Q: The target is a ClpX-type ZB domain-containing protein from Acidobacteriota, possibly just one domain of it: MAGQSAEPTPAFHSKVPAGPLPATLDPAQFDNPIVQNAYAKAAKVKKVLYQQPCYCHCDRGFGHGSLLDCFAGKHGSVCDVCIKEAFYSYEQTKKKKTAAQIRTGIVNGEWQKVDVSKYETYPPQP

The starting binder is a nanobody: QVQLQESGGGLVQPGGSLRLSCAASGSKSFALGWGWYRQTPGNQRELVATIYMFGLRLYADSLKGRFTISRENAENTVYLQMNSLKPEDTAIYYCKYIGEGEGGTLDTYWGQGTQVTVSS

Computed backbone of the complex, before any changes:
Amino acid sequence: MAGQSAEPTPAFHSKVPAGPLPATLDPAQFDNPIVQNAYAKAAKVKKVLYQQPCYCHCDRGFGHGSLLDCFAGKHGSVCDVCIKEAFYSYEQTKKKKTAAQIRTGIVNGEWQKVDVSKYETYPPQP
Amino acid sequence: QVQLQESGGGLVQPGGSLRLSCAASGSKSFALGWGWYRQTPGNQRELVATIYMFGLRLYADSLKGRFTISRENAENTVYLQMNSLKPEDTAIYYCKYIGEGEGGTLDTYWGQGTQVTVSS
């Protein structure tokens, strides 16, 4: 049960829950296009985000159980780590990666390479 | 309660530079994030720049390359370096402070604004 030890991997859930996932916040309430895009993309991949750790360590600071919780609240609007991990998760999901494969990439720091400049316009252009 | 002190505004010739600063007092920790916004009469505030928890910066497209946002956590202060100023940059500039609220929520505070005037 307690996966949140002093070890380096932050909290995550290894399986999708039986019940509904929490709603992510509406992008329209934010005035920053990168933040708006992050919340919009998070909404499209909630099951994936539920299964990812967040390396801002919001599990300790905000009691988050996974990356999804950053986008069920406003924390994702100020945290560039959360934002990059959400974009990474979205991009890898479009490439048909599983939640476990995405988690391996996040643990290995691959989210740090995300180019956030791709998300500077909201709504996104095709 | 967080109080914000903006400074650095004023009158400048086109092509000139200004550095705005905004210092927070009355907080228990430094900001989670900061922003600079500007407003002209009859218009809504528009985003100029944002700096996130771990140093990622966002700029409005038209200002990219001319303005630089930075933060100094030890002084709980945000800066906006504005170079190559144009008459269309004339506005009231507001800092936005985002701090940790009760229960892990976010509290947003706004400065009173500082006037920047770029006169030809």

Where do they meet?

A: The site includes the target's Asp31 to Val35, Lys74 to Ile83, and Glu120. The nanobody reaches it with its CDR loops and some framework residues, numbered sequentially along the chain. All structures and binding changes here are computed predictions, not measurements.

Q: What does Phe54Thr do in the binder's CDR2?

A: It is predicted to weaken binding greatly. Phe54 lies against the target's Cys56, Cys79, Asp80 and Val81, whereas the mutant cannot be placed reliably. The ring's broad surface may help anchor this starting design.

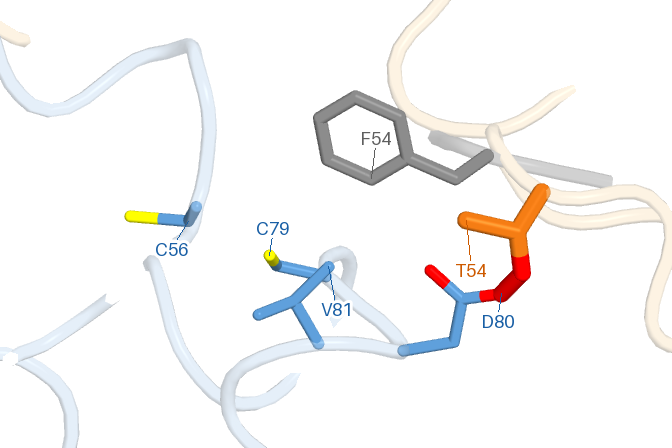
Phe54Thr near the target's Cys56, Cys79, Asp80 and Val81, with the old side chain gray, the new one orange and target residues blue. In every panel, a dashed line is a polar contact in that particular model; the discussion ignores those that don't recur across predictions.

Q: And Leu58Phe, also in CDR2?

A: This mutant is expected to be a much stronger binder, and becomes the best design so far. Leucine touches the target's Ile34 and Glu120; phenylalanine adds Asn32 and Pro33, probably because a flat ring covers more surface. Elsewhere, the binder's Glu100 meets the target's Phe62, and its Asp61 is no longer near the like-charged Glu120.

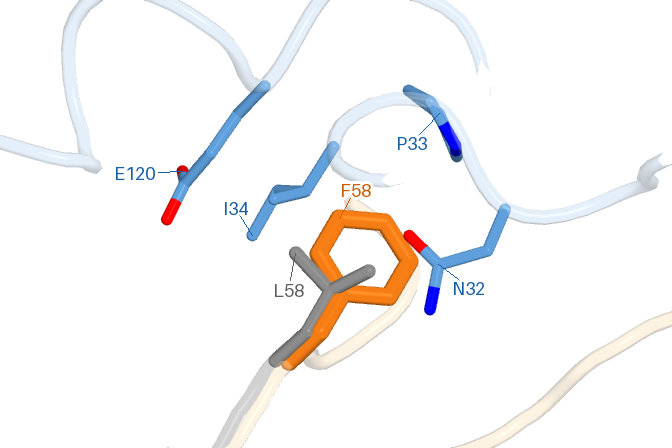
Leu58Phe beside the target's Asn32, Pro33, Ile34 and Glu120.

Q: What about Met53Ile in the same loop?

A: It is predicted to weaken binding, so methionine stays. Both residues touch the target's Cys79 and form a backbone hydrogen bond with Val78, but the branched isoleucine leans on Val78 instead of reaching His75. That lost reach may matter in this version of the binder.

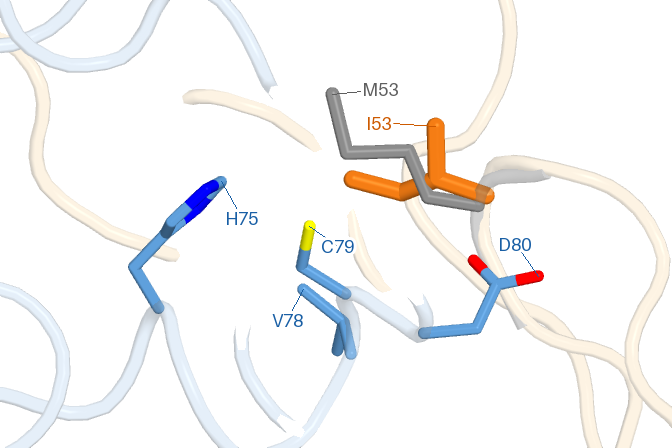
Met53Ile with the target's His75, Val78, Cys79 and Asp80.

Q: How does Leu106Ser fare in CDR3?

A: A far weaker binder is expected. Leu106 rests against the target's Phe62, Lys74 and Val78, while serine only grazes Lys74. The binder's Leu32 picks up Phe62, apparently without making up for the lost hydrophobic bulk.

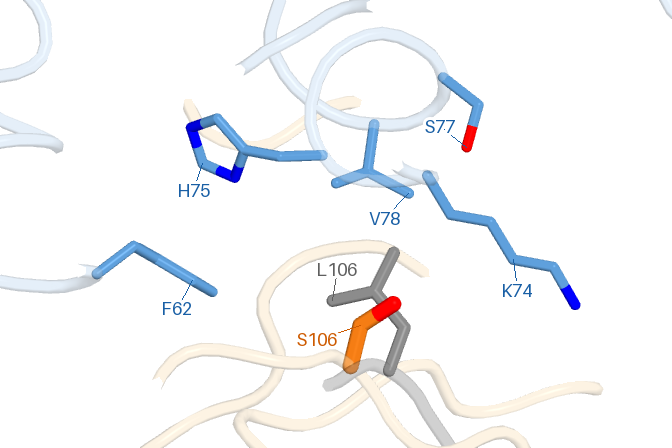
Leu106Ser near the target's Phe62, Lys74 and Val78.

Q: What happens with Gly33Ala in CDR1?

A: It is predicted to strengthen binding, and joins Phe58 in the best design so far. Glycine has no consistent contact, while alanine's methyl group meets the target's Val78, plausibly filling a small gap. The gain comes despite losing the binder's Thr50 hydrogen bond to Asn32, Tyr52's contact with Val35 and Met53's with His75.

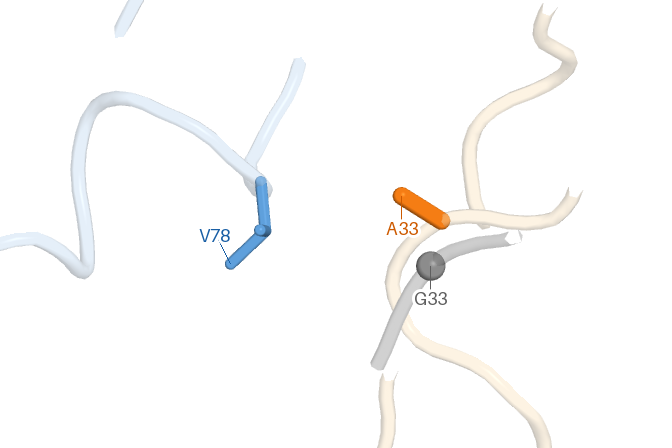
Gly33Ala next to the target's Val78.

Q: And Phe54Leu?

A: Predicted binding is about the same, so Phe54 remains. Both residues touch the target's Asp80 and Val81 and hydrogen-bond to Asp80 through the backbone, suggesting that this design does not need a ring here.

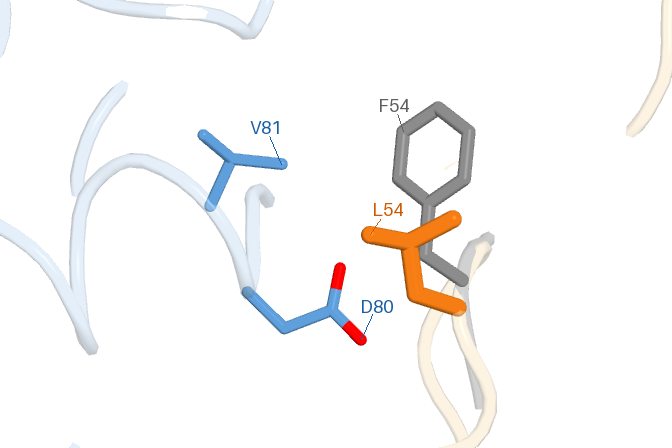
Phe54Leu beside the target's Asp80 and Val81.

Q: What does Tyr52Phe do in CDR2?

A: A stronger binder is expected, making this the best design so far. Removing the hydroxyl gives up a hydrogen bond to the target's Asn32, but the ring keeps Val78 and Asp80 and now touches Val35 and Ile83. These largely hydrophobic surroundings probably suit phenylalanine better. The binder's Thr50 also regains its bond to Asn32, and Met53 its backbone bond to Val78 and contact with Cys79.

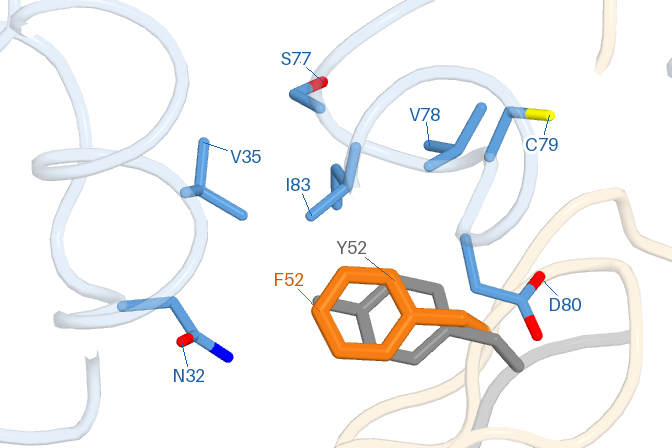
Tyr52Phe among the target's Asn32, Val35, Val78, Asp80 and Ile83.

Q: What about Phe52Asp?

A: It is predicted to weaken binding sharply, and no dependable bound arrangement emerges. Aspartate presumably cannot replace the ring against the target's Val35, Val78 and Ile83, and it would bring negative charge near Asp80.

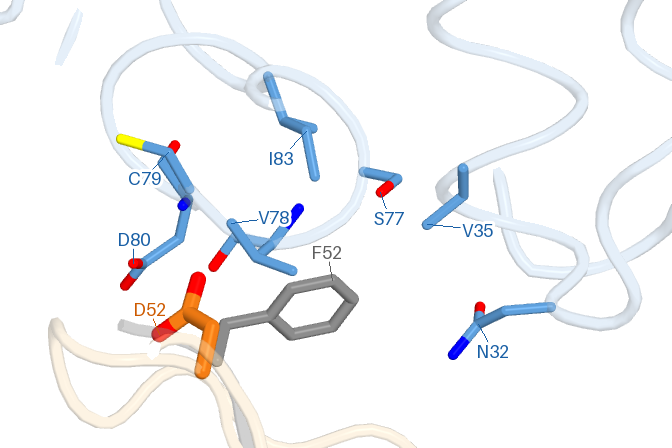
Phe52Asp laid onto the earlier design's pose, near the target's Val35, Val78, Asp80 and Ile83.

Q: How does Phe54Thr fare in the current design?

A: This time, predicted binding hardly changes, and the substitution is not kept. Threonine loses the target's Cys56, Cys79 and Val81, but retains the backbone bond to Asp80 and adds a side-chain hydrogen bond to it. Perhaps the substitutions adopted since the start make the interface less dependent on this ring.

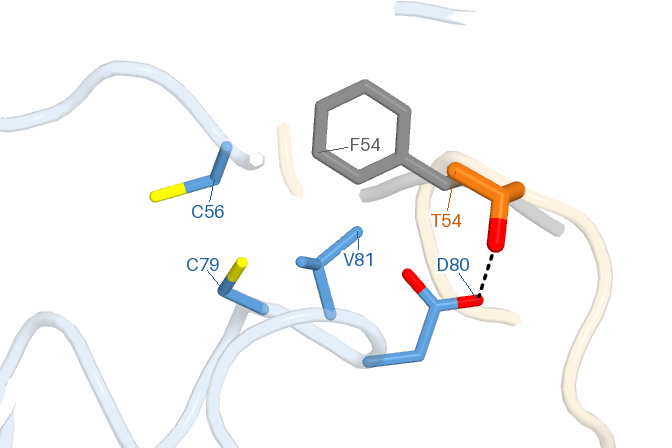
Phe54Thr with the target's Cys56, Cys79, Asp80 and Val81.

Q: And Thr105Ser in CDR3?

A: No real change in binding is expected. Threonine has no lasting target contact and serine only brushes Phe62, so the position seems peripheral.

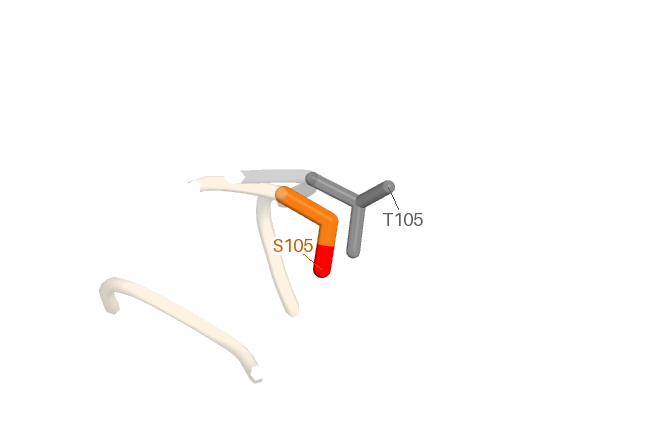
Thr105Ser, with no target residue close enough to be drawn.

Q: What does Met53Ile do in this background?

A: Predicted binding holds level, and Met53 stays. Isoleucine again trades the target's His75 for Val78, keeping Cys79 and the backbone bond to Val78. A backbone bond to Asp80 goes, while the binder's Phe52 gains Ser77. These contacts do not clearly explain why the earlier penalty disappears.

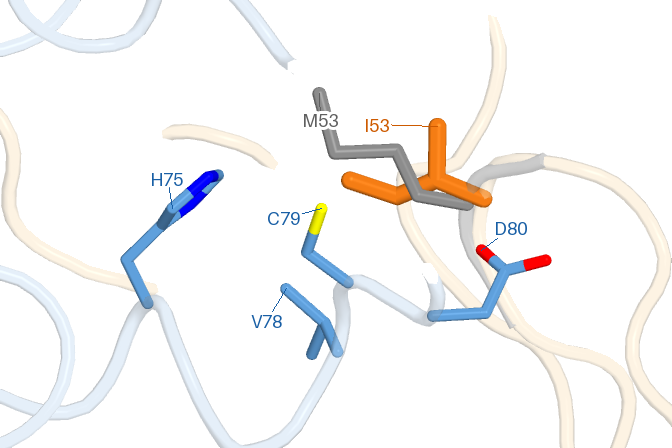
Met53Ile beside the target's His75, Val78, Cys79 and Asp80.

Q: What about Leu32Arg in CDR1?

A: The mutant is expected to bind about as well. Arginine touches the target's Val78 as leucine does, possibly through its hydrocarbon stem, and forms no salt bridge. The binder's Met53 loses its Val78 backbone bond and Cys79 contact, without evident cost.

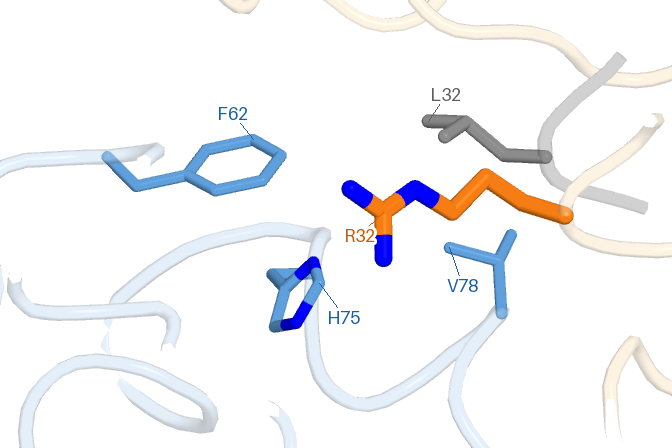
Leu32Arg near the target's Phe62, His75 and Val78.

Q: And Phe52Arg?

A: It is expected to be a much weaker binder, with no trustworthy placement on the target. Since aspartate fares similarly, the hydrophobic patch formed by the target's Val35, Val78 and Ile83 seems to disfavor either charge in place of the ring.

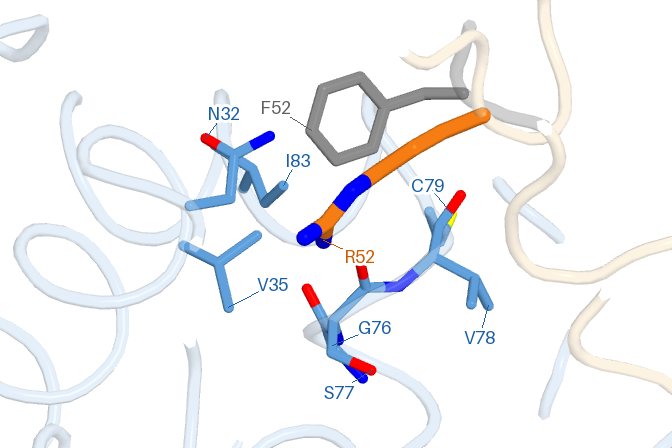
Phe52Arg laid onto the earlier design's pose, near the target's Val35, Val78 and Ile83.

Q: What does Glu100Tyr do in CDR3?

A: It leaves predicted binding essentially unchanged. Tyrosine touches the target's Phe62 as glutamate does, so pairing the rings brings no apparent benefit. The binder's Met53 again loses its Val78 bond and Cys79 contact.

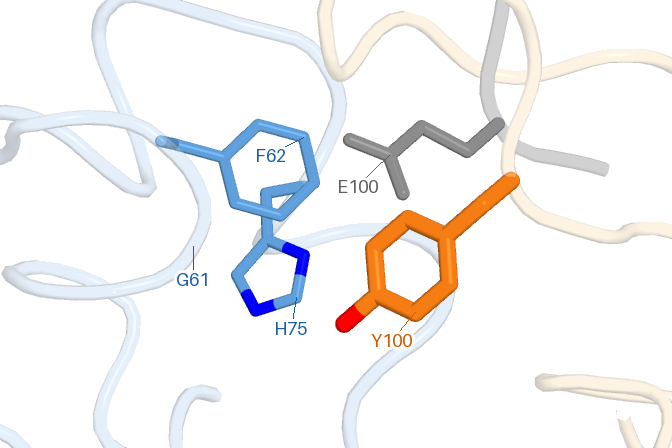
Glu100Tyr near the target's Gly61, Phe62 and His75.

Q: And Glu100Val?

A: Similar binding is expected here too. The shorter valine makes no regular target contact, and Met53 shows the same losses. Touching the target's Phe62 from this position appears dispensable.

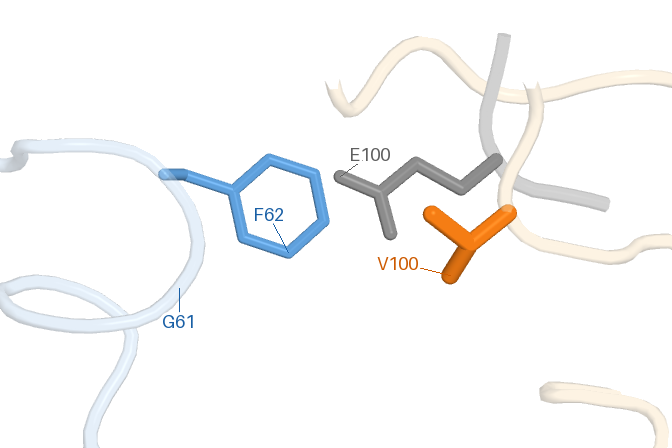
Glu100Val near the target's Gly61 and Phe62.

Q: How does Ala33Val fare?

A: It is predicted neither to strengthen nor to weaken binding. Valine meets the target's Val78 just as alanine does, and the binder's Met53 loses the same contacts. A methyl group seems sufficient, so Ala33 stays.

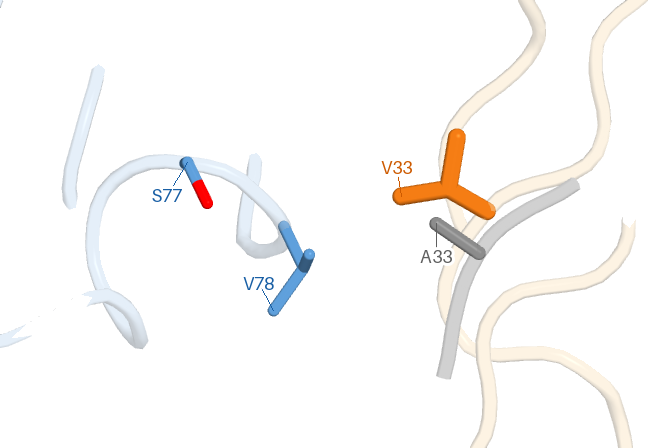
Ala33Val beside the target's Ser77 and Val78.

Q: What about Phe58Tyr?

A: The prediction is for comparable binding. Either ring covers the target's Asn32, Pro33, Ile34 and Glu120, and the added hydroxyl finds no hydrogen-bond partner on the target.

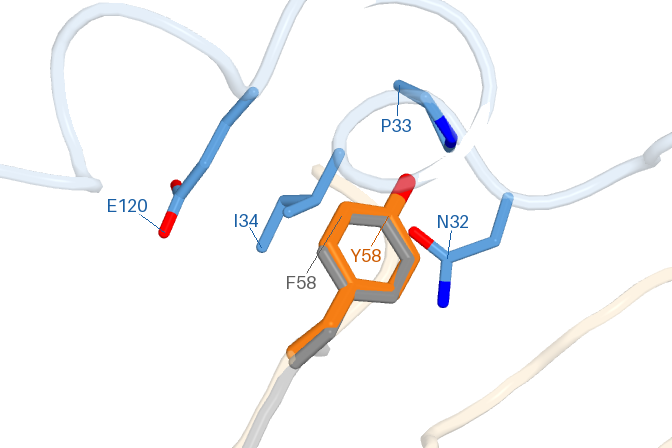
Phe58Tyr with the target's Asn32, Pro33, Ile34 and Glu120.

Q: And Phe58Gln?

A: This substitution is predicted to weaken binding. Glutamine hydrogen-bonds to the target's Asn32 and keeps Ile34, but loses Pro33 and Glu120. The binder's Asp61 again sits near Glu120, Leu47 leaves Asn32, and Phe54 and Gly55 lose interactions with Asp80. A new salt bridge from its Lys96 to the target's Asp31 apparently cannot compensate for the missing ring.

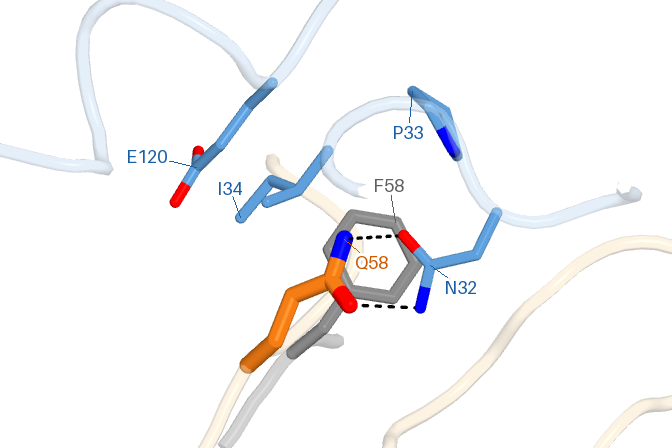
Phe58Gln beside the target's Asn32, Pro33, Ile34 and Glu120.

Q: Which design is best overall?

A: The one carrying Gly33Ala, Tyr52Phe and Leu58Phe. It has a confidently modelled interface and is expected to be a far stronger binder than the start. Its sequence is: QVQLQESGGGLVQPGGSLRLSCAASGSKSFALAWGWYRQTPGNQRELVATIFMFGLRFYADSLKGRFTISRENAENTVYLQMNSLKPEDTAIYYCKYIGEGEGGTLDTYWGQGTQVTVSS

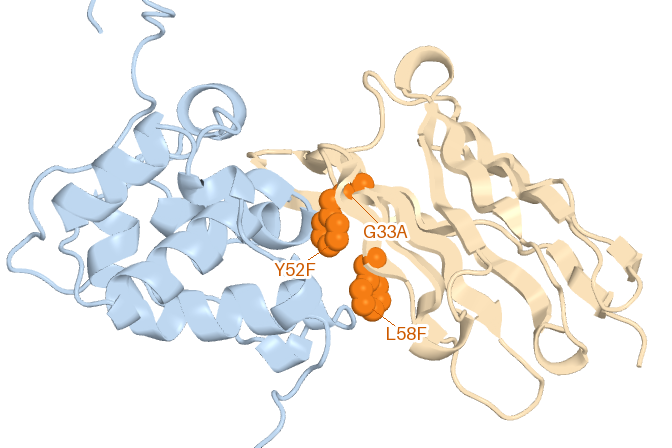
The whole final complex, with the target pale blue, the binder pale orange and the side chains that differ from the start as orange spheres.

Q: What does this target want from a binder?

A: The predictions favor hydrophobic coverage, with CDR2 carrying much of the interface. Binder position 52 does best with phenylalanine against the target's Val35, Val78 and Ile83. Position 58 favors phenylalanine or tyrosine across Asn32 to Ile34, and position 33 a small nonpolar side chain against Val78. Leucine is worth keeping at 106, near the target's Lys74. The modelled interface also retains CDR2 backbone hydrogen bonds to Val78 and Asp80.

Binder positions 32, 100 and 105 tolerate the substitutions tried. Positions 53 and 54 tolerate theirs only in the improved designs, so methionine and phenylalanine are the safer choices. The predictions argue against a charge at 52, glutamine at 58 and serine at 106.